The starting design is an 88-residue minibinder that lays two helices against a histidine kinase from Actinomycetota, or possibly a single domain of it.

Target sequence: MSSSPAVSVLVVDDQRPFRLAVRAVLRRAAGFVLAGEAETGEDALTAAARLRPDLVLMDVNLPGINGVVAGSRIQQDAPGTVVVLCSTYVRTDLPAAVADSGLDYLCKEDLAPSVLRDIWRRHGPDGPPDAPAPAPAPA

Starting binder sequence: MDVEDLKAFLIINYLLFKDFINKFKKLEKKEGGSLSKLSKKDAKVLRRFKKRFEKYEGEIMKIADKKYKKMAKKMRKEVKKAVKKYLN

Predicted structure:
């Protein structure tokens, strides 16, 4: 167990508050480390290629190419990378492109150490291939 | 939620809530007055912050660390103010 490498996380958001929130969560989530940050969809593609993160937390609304396009491209280029789209809006209020992407979705305010562990358990290398979306449904 | 989840919840929701509200404060300053009402989507977001904070408020206030307790009290005040201003 202690021999397993940490899960590397790339956070992509043009807004600093979510990037700070992710840093705070990662400090409390054993087994997860911040690999890097990006502020645009284009920078996310570059960062993902360079850093090869295990997990990408990708804001839907990015300047340049949007998070759906960038996230889909990252997953195409690295199928083992888990990409989770993030927003403050509930999934049903987002454009159909989010649902059509096949990427997982997380409301930003739901991010927590236990949520990260649940996402990785379902979608990481040992997870079932047909697991449901990692984002928790509203209670 | 365990204590580490509660601490993360408070930090995340405080930061995201402040950023969310700051958007409307900037619009009000630029427009020279209070917004008459939020969009339907933004009202949903504000109600969600309120509902989620109230759900865990009791547990959060029991956190012994002064830093988190102070942050929770400030968030409670600011959420109440925003609900009164934008949802009523």
């Amino acid at each position: 167990m202690s021999s397993s490498p940490a899960v590397s996380v790339l956070v992509v958001d043009d807004q600093r508050p979510f990037r700070l929130a992710v840093r705070a969560v990662l400090r409390r989530a054993a087994g997860f480390v911040l690999a890097g940050e990006a502020e645009t969809g284009e920078d996310a593609l570059t960062a993902a290629a360079r850093l090869r993160p295990d997990l990408v937390l990708m804001d839907v609304n990015l300047p340049g190419i949007n998070g759906v396009v960038a996230g889909s491209r990252i997953q195409q280029d690295a199928p083992g990378t888990v990409v989770v789209l993030c927003s403050t809006y509930v999934r049903t209020d987002l454009p159909a492109a989010v649902a059509d992407s096949g990427l997982d979705y997380l409301c930003k305010e739901d991010l927590a150490p236990s949520v990260l562990r649940d996402i990785w358990r379902r979608h990481g290398p040992d997870g079932p291939p047909d697991a449901p979306a990692p984002a928790p449904a509203p209670a | 939620m365990d204590v580490e989840d509660l601490k993360a919840f408070l930090i995340i929701n405080y930061l995201l809530f402040k950023d969310f509200i700051n958007k409307f404060k900037k619009l009000e300053k630029k427009e020279g007055g209070s917004l008459s009402k939020l969009s339907k989507k933004d009202a949903k977001v504000l109600r969600r912050f309120k509902k989620r904070f109230e759900k865990y408020e009791g547990e959060i206030m029991k956190i012994a660390d002064k830093k988190y307790k102070k942050m929770a009290k400030k968030m409670r005040k600011e959420v109440k103010k925003a609900v009164k201003k934008y949802l009523n």

Binder helix 1 supplies a greasy stripe, I11, I12, L15 and L16, that rests on a target surface including F18, L20, A21, A24 and V25. Near its beginning, E4 pairs with target R28 and D5 hydrogen-bonds to target S114. Helix 2 is more polar, meeting target Y89 and D93 through residues 41 to 45, and target E109 and D110 through R48 and R52. Helix 3 adds a hydrogen bond from Y68 to target R28. Structures and outcomes alike come from computation, not experiment.

Trial 1 is F49Y, which is predicted to make the interaction stronger relative to the starting design. Binder F49, on helix 2, only grazes target E109, whereas tyrosine packs against it and donates a hydrogen bond. The added hydroxyl suits a carboxylate and probably explains the gain, even though binder R48 loses some packing nearby. The variant becomes the parent sequence, on which further swaps are made.

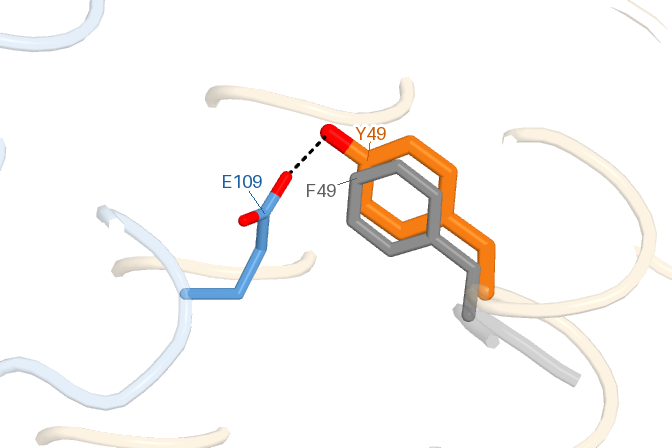
F49Y beside target E109, with the old side chain in gray, the new one in orange and target residues in blue. Each close-up shows one of several predicted models, with close polar atoms joined by dashes; the text goes by what most predictions agree on, which may be fewer bonds.

Trial 2 is R52K, and should it be adopted, the target is expected to be held about equally tightly. Lysine keeps the arginine's salt bridge to target D110 and its hydrogen bond to the E109 backbone. Packing on E109 goes, as does the hydrogen bond from binder Y49, but either cation seems to serve this acidic loop. R52 stays.

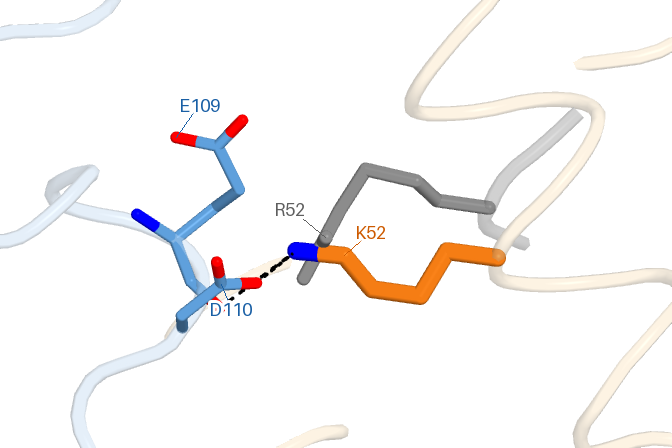
R52K with target E109 and D110.

In trial 3, D5E+D19Q is introduced into the parent sequence, and predicted binding improves. The longer E5 preserves the hydrogen bonds to target S114 while shifting its packing from A112 to P113 and S114. Further along helix 1, Q19 still rests on target P17 and also reaches Q15, packing and hydrogen-bonding there. Binder K23 picks up a hydrogen bond to target Y89. The extra reach at either position could be responsible, and both swaps are carried forward.

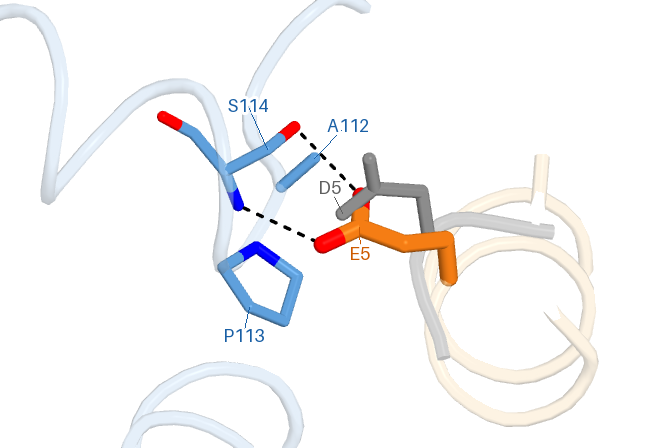
D5E with target A112, P113 and S114.

Trial 4 is I11L+L16K, and the computed verdict is greatly reduced binding. The variant cannot be placed reliably, so there are no new contacts to read. In the parent, I11 sits on target A24, and L16 nestles among target P17, F18, K108 and E109. Putting a charge into that largely nonpolar seat is the likelier problem, though I11L may contribute. Neither is kept.

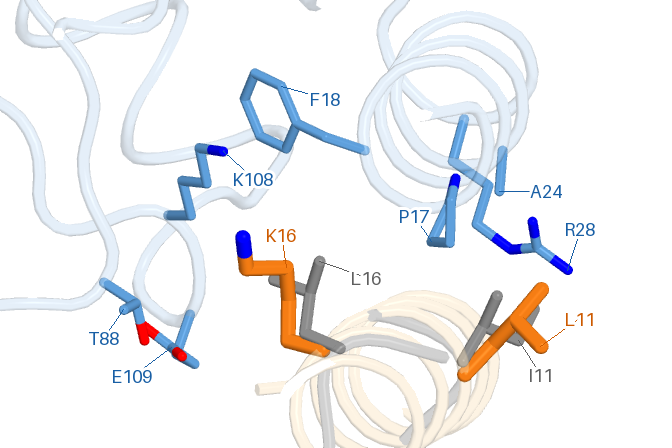
I11L+L16K laid onto the parent's pose, with target residues including P17, F18, A24, K108 and E109.

Trial 5 is K41R; if it is introduced, modelled binding stays about the same. Arginine lies against target Y89 and D93 as lysine does, offering a similar long, positive side chain. Binder R48 loses a hydrogen bond to the target T88 backbone at no evident cost. The parent keeps K41.

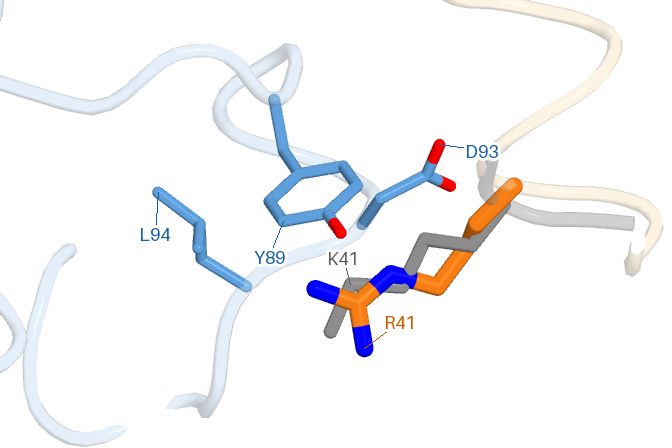
K41R with target Y89, D93 and L94.

In trial 6, the K44H variant's affinity is estimated to be close to that of the parent sequence. Histidine trades the lysine's salt bridge with target D93 for a hydrogen bond to the same residue, and adds packing on target V90. The exchange looks even, suggesting that a full positive charge is optional here. K44 remains.

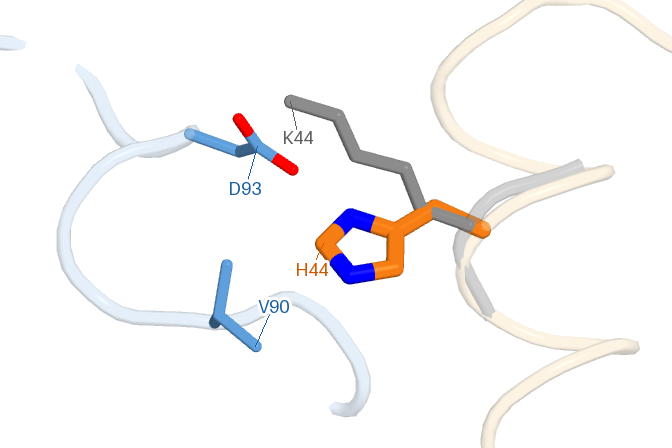
K44H with target V90 and D93.

Trial 7, E5S+D42M, is predicted to make the interaction weaker relative to the parent sequence. Serine still hydrogen-bonds to target S114 but gives up the glutamate's packing there and on P113. Methionine cannot replace the hydrogen bond from binder D42 to target Y89 and finds no stable partner. Binder L15 and L16 also lose packing, despite new contacts near the start of helix 1. Either swap could be at fault, and both are dropped.

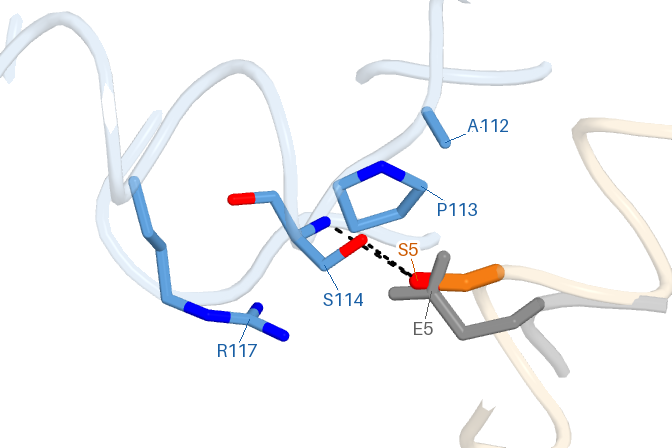
E5S with target A112, P113, S114 and R117.

Trial 8 is E4R, and should it be adopted, the modelled hold on the target is about as tight as before. The charge reversal removes a salt bridge to target R28, but the arginine packs against that residue instead, and binder R48 gains a salt bridge to target D110. The ion pair at position 4 appears dispensable, though with nothing gained overall, E4 stays.

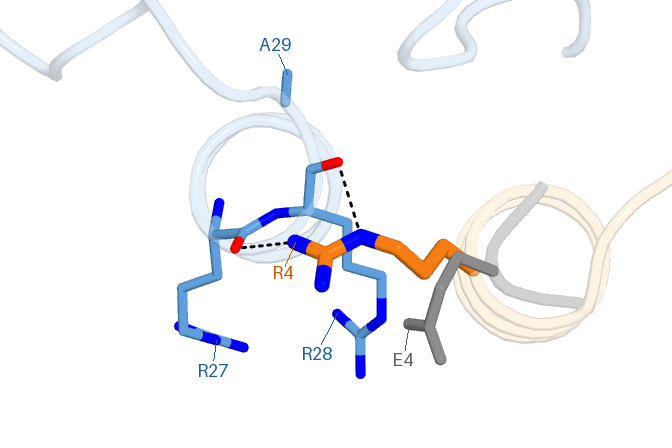
E4R with target R27, R28 and A29.

When A8E+D42A is introduced in trial 9, predicted binding declines sharply. Binder A8 lies just at the edge of contact with target V25, R28 and P113; glutamate presses on V25 and forms a salt bridge with R28. However, binder E5 loses its hydrogen bonds to target S114, and I11 comes off target A24, as though the larger residue displaces helix 1. D42A also removes the hydrogen bond to target Y89, so the blame cannot be assigned. The pair is discarded.

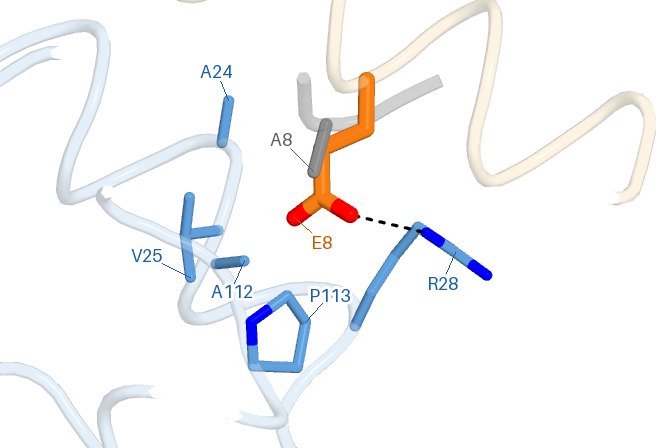
A8E with target A24, V25, R28, A112 and P113.

Trial 10 is R52I, for which the verdict is a large predicted reduction in binding. Short and uncharged, isoleucine scarcely reaches target E109 and offers neither a hydrogen bond to its backbone nor a salt bridge to D110. Binder I11, I12 and L15 lose packing too. Since lysine is tolerated here, this single swap suggests that a long cation at the acidic loop helps seat the whole binder. R52 is retained.

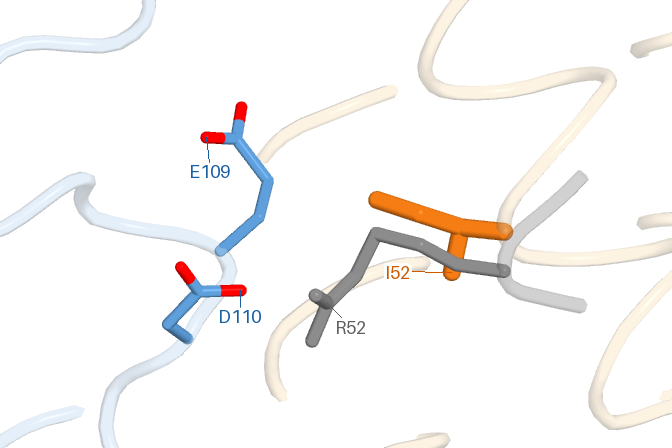
R52I with target E109 and D110.

Trial 11 is K7L+R52W, and if it is introduced, binding is expected to weaken. Position 7 only brushes target R28 with either side chain. Tryptophan gives up the arginine's interactions with target E109 and D110 and settles on nothing, although binder F9 now packs on D110. The missing cation is again the probable cause, but the contacts do not establish why the loss is smaller than with isoleucine. Neither swap is adopted.

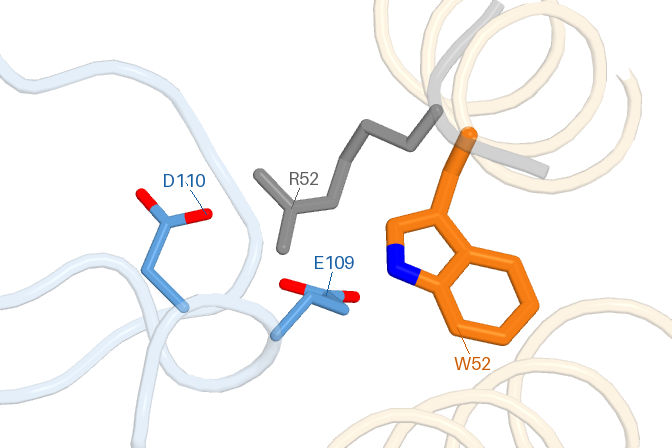
R52W with target E109 and D110.

In trial 12, the N13P+Y49L variant's affinity is estimated to be far lower than that of the parent sequence. Both swaps remove hydrogen bonds to target E109: binder N13 had engaged its backbone, and leucine at 49 can pack but lacks the tyrosine hydroxyl. Proline makes no lasting contact and may also distort helix 1, which would fit the loss of its contacts with target S114 and A24. The parent is unchanged.

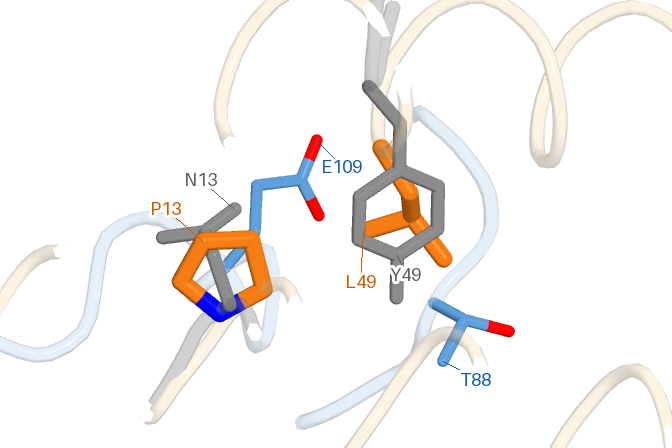
N13P+Y49L with target T88 and E109.

Relative to the parent sequence, L16R+V45T in trial 13 is predicted to make the interaction much weaker. No trustworthy placement emerges. Threonine puts a hydroxyl where binder V45 packs on target Y89, and arginine brings a charge to the leucine's seat beside target F18 and K108. The resemblance to trial 4 points toward position 16, although neither trial tests it alone. Both swaps are set aside.

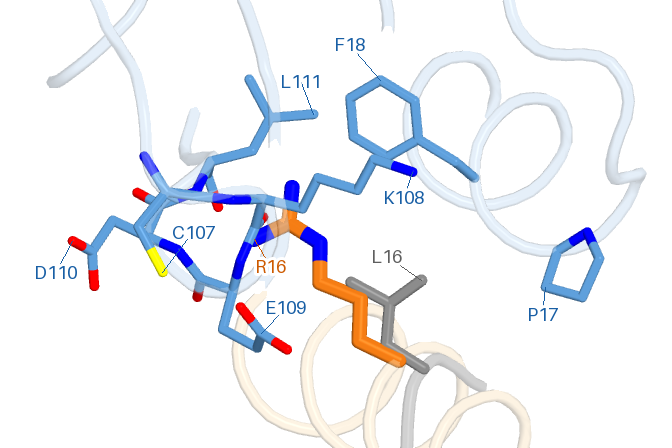
L16R laid onto the parent's pose, with target residues including P17, F18, K108 and E109.

Trial 14 is K7E+I12V, and should it be adopted, the target is predicted to be held more tightly. Binder K7 hardly meets target R28 and carries the same charge, whereas glutamate packs against it and forms a salt bridge. Valine at 12 keeps the isoleucine's contacts with target A21, E109 and L111 but lets go of V25. The new charge pairing is the more obvious explanation, though the smaller side chain may also fit better. Both swaps join the parent sequence.

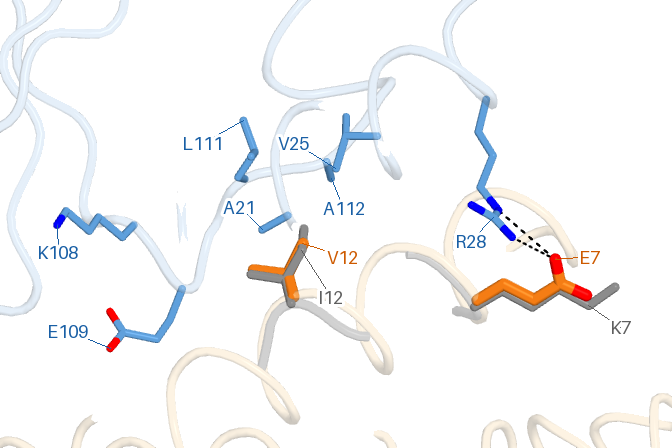
K7E+I12V with target residues including A21, V25, R28, E109 and L111.

When K23N is introduced in trial 15, computed binding holds steady. In this parent, binder K23 only skims target Y89, and asparagine only skims target Q15. The position seems too peripheral for the exchange to matter, and K23 stays.

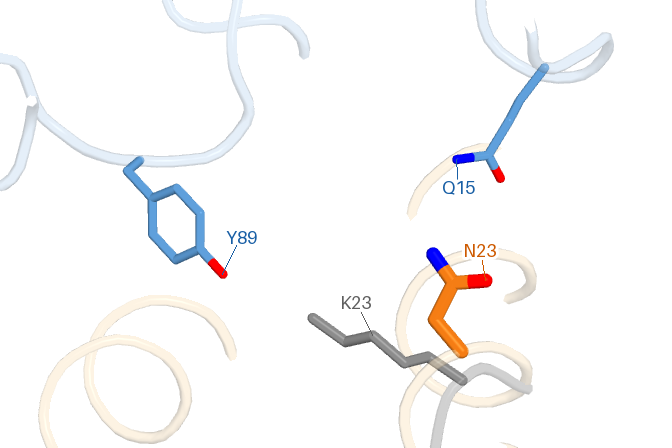
K23N with target Q15 and Y89.

Trial 16 is E4D+R52K, and the modelled verdict is essentially unchanged binding. The shorter aspartate still touches target R28 but loses the salt bridge. Lysine keeps the bridge to target D110 and hydrogen-bonds to the E109 backbone, while binder Y49 again loses its hydrogen bond. This agrees with the tolerance seen at both positions earlier, and the parent stands.

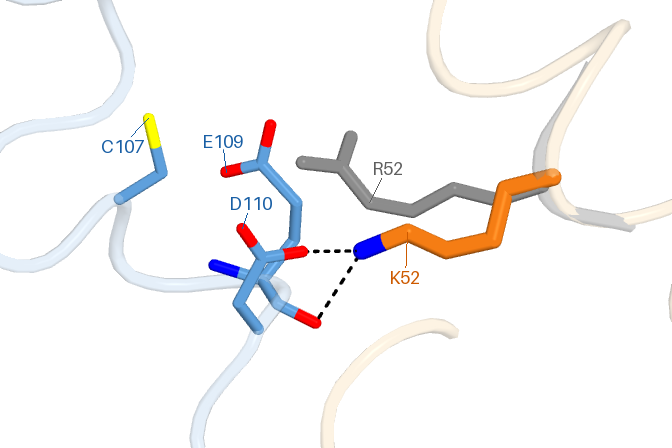
R52K with target C107, E109 and D110.

Trial 17 is V12Y+N13Y; if it is introduced, binding is expected to weaken greatly. The model finds no dependable way to seat this variant. In the parent, V12 fits among target A21, E109 and L111, and N13 hydrogen-bonds to the E109 backbone. Two adjacent aromatic rings probably need more room than this close approach allows. Neither is taken up.

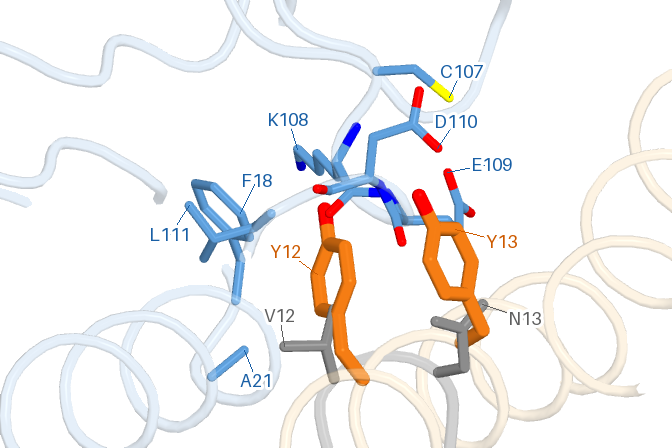
V12Y+N13Y laid onto the parent's pose, with target residues including F18, A21, E109 and L111.

In trial 18, the V12R+Q19D variant's affinity is estimated to be far below that of the parent sequence. Arginine packs on target A21 and V25 and hydrogen-bonds to the L111 backbone, but binder E5 loses its bonds to target S114, suggesting that helix 1 shifts to accommodate it. Aspartate at 19 keeps target P17 and loses Q15. A bulky charge in the valine's nonpolar site is the stronger suspect, though the two effects are not separated. The pair is dropped.

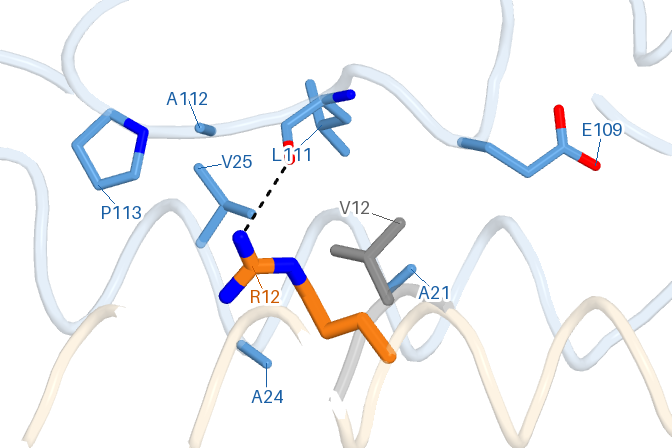
V12R with target residues including A21, V25, E109 and L111.

The best design overall is the one from trial 14, carrying D5E+K7E+I12V+D19Q+F49Y. It is predicted to bind far better than the starting design, and its interface is modelled with confidence.

Final binder sequence: MDVEELEAFLIVNYLLFKQFINKFKKLEKKEGGSLSKLSKKDAKVLRRYKKRFEKYEGEIMKIADKKYKKMAKKMRKEVKKAVKKYLN

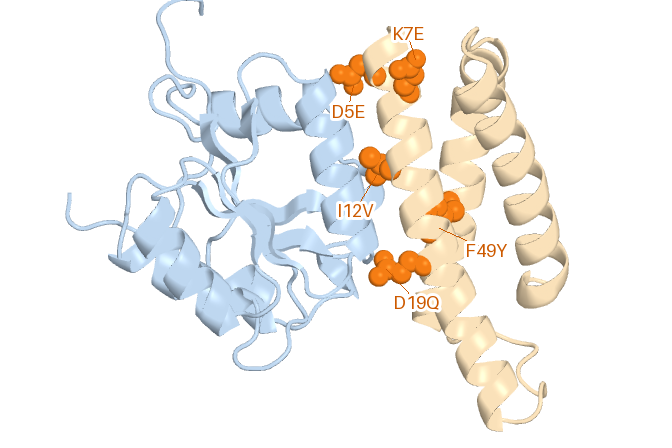
The final complex, with the target in pale blue, the binder in pale orange and side chains that differ from the start as orange spheres.

For this target, the predictions favor a compact, nonpolar stripe on binder helix 1 with well-matched polar residues around it. The stripe consists of A8, I11, V12, L15 and L16. Variants with charge or bulk at 8, 12 or 16, or proline or tyrosine at 13, all fare badly, although each carries a second swap. Around the stripe, the favored residues are glutamate at 7 for target R28, glutamate at 5 for target S114 and R117, asparagine at 13 for the target E109 backbone, and glutamine at 19 for target Q15.

The clearest single-swap evidence concerns helix 2 and the target's acidic E109 and D110. The predictions prefer tyrosine to phenylalanine at binder position 49, and arginine or lysine to a hydrophobic residue at 52. Binder D42 and V45 are worth preserving against target Y89, with less certainty, while positions 4, 23, 41 and 44 tolerate the alternatives tried. Above all, the predictions argue against stripping polar partners from the acidic loop, or adding a salt bridge or hydrogen bond with a side chain that unseats helix 1.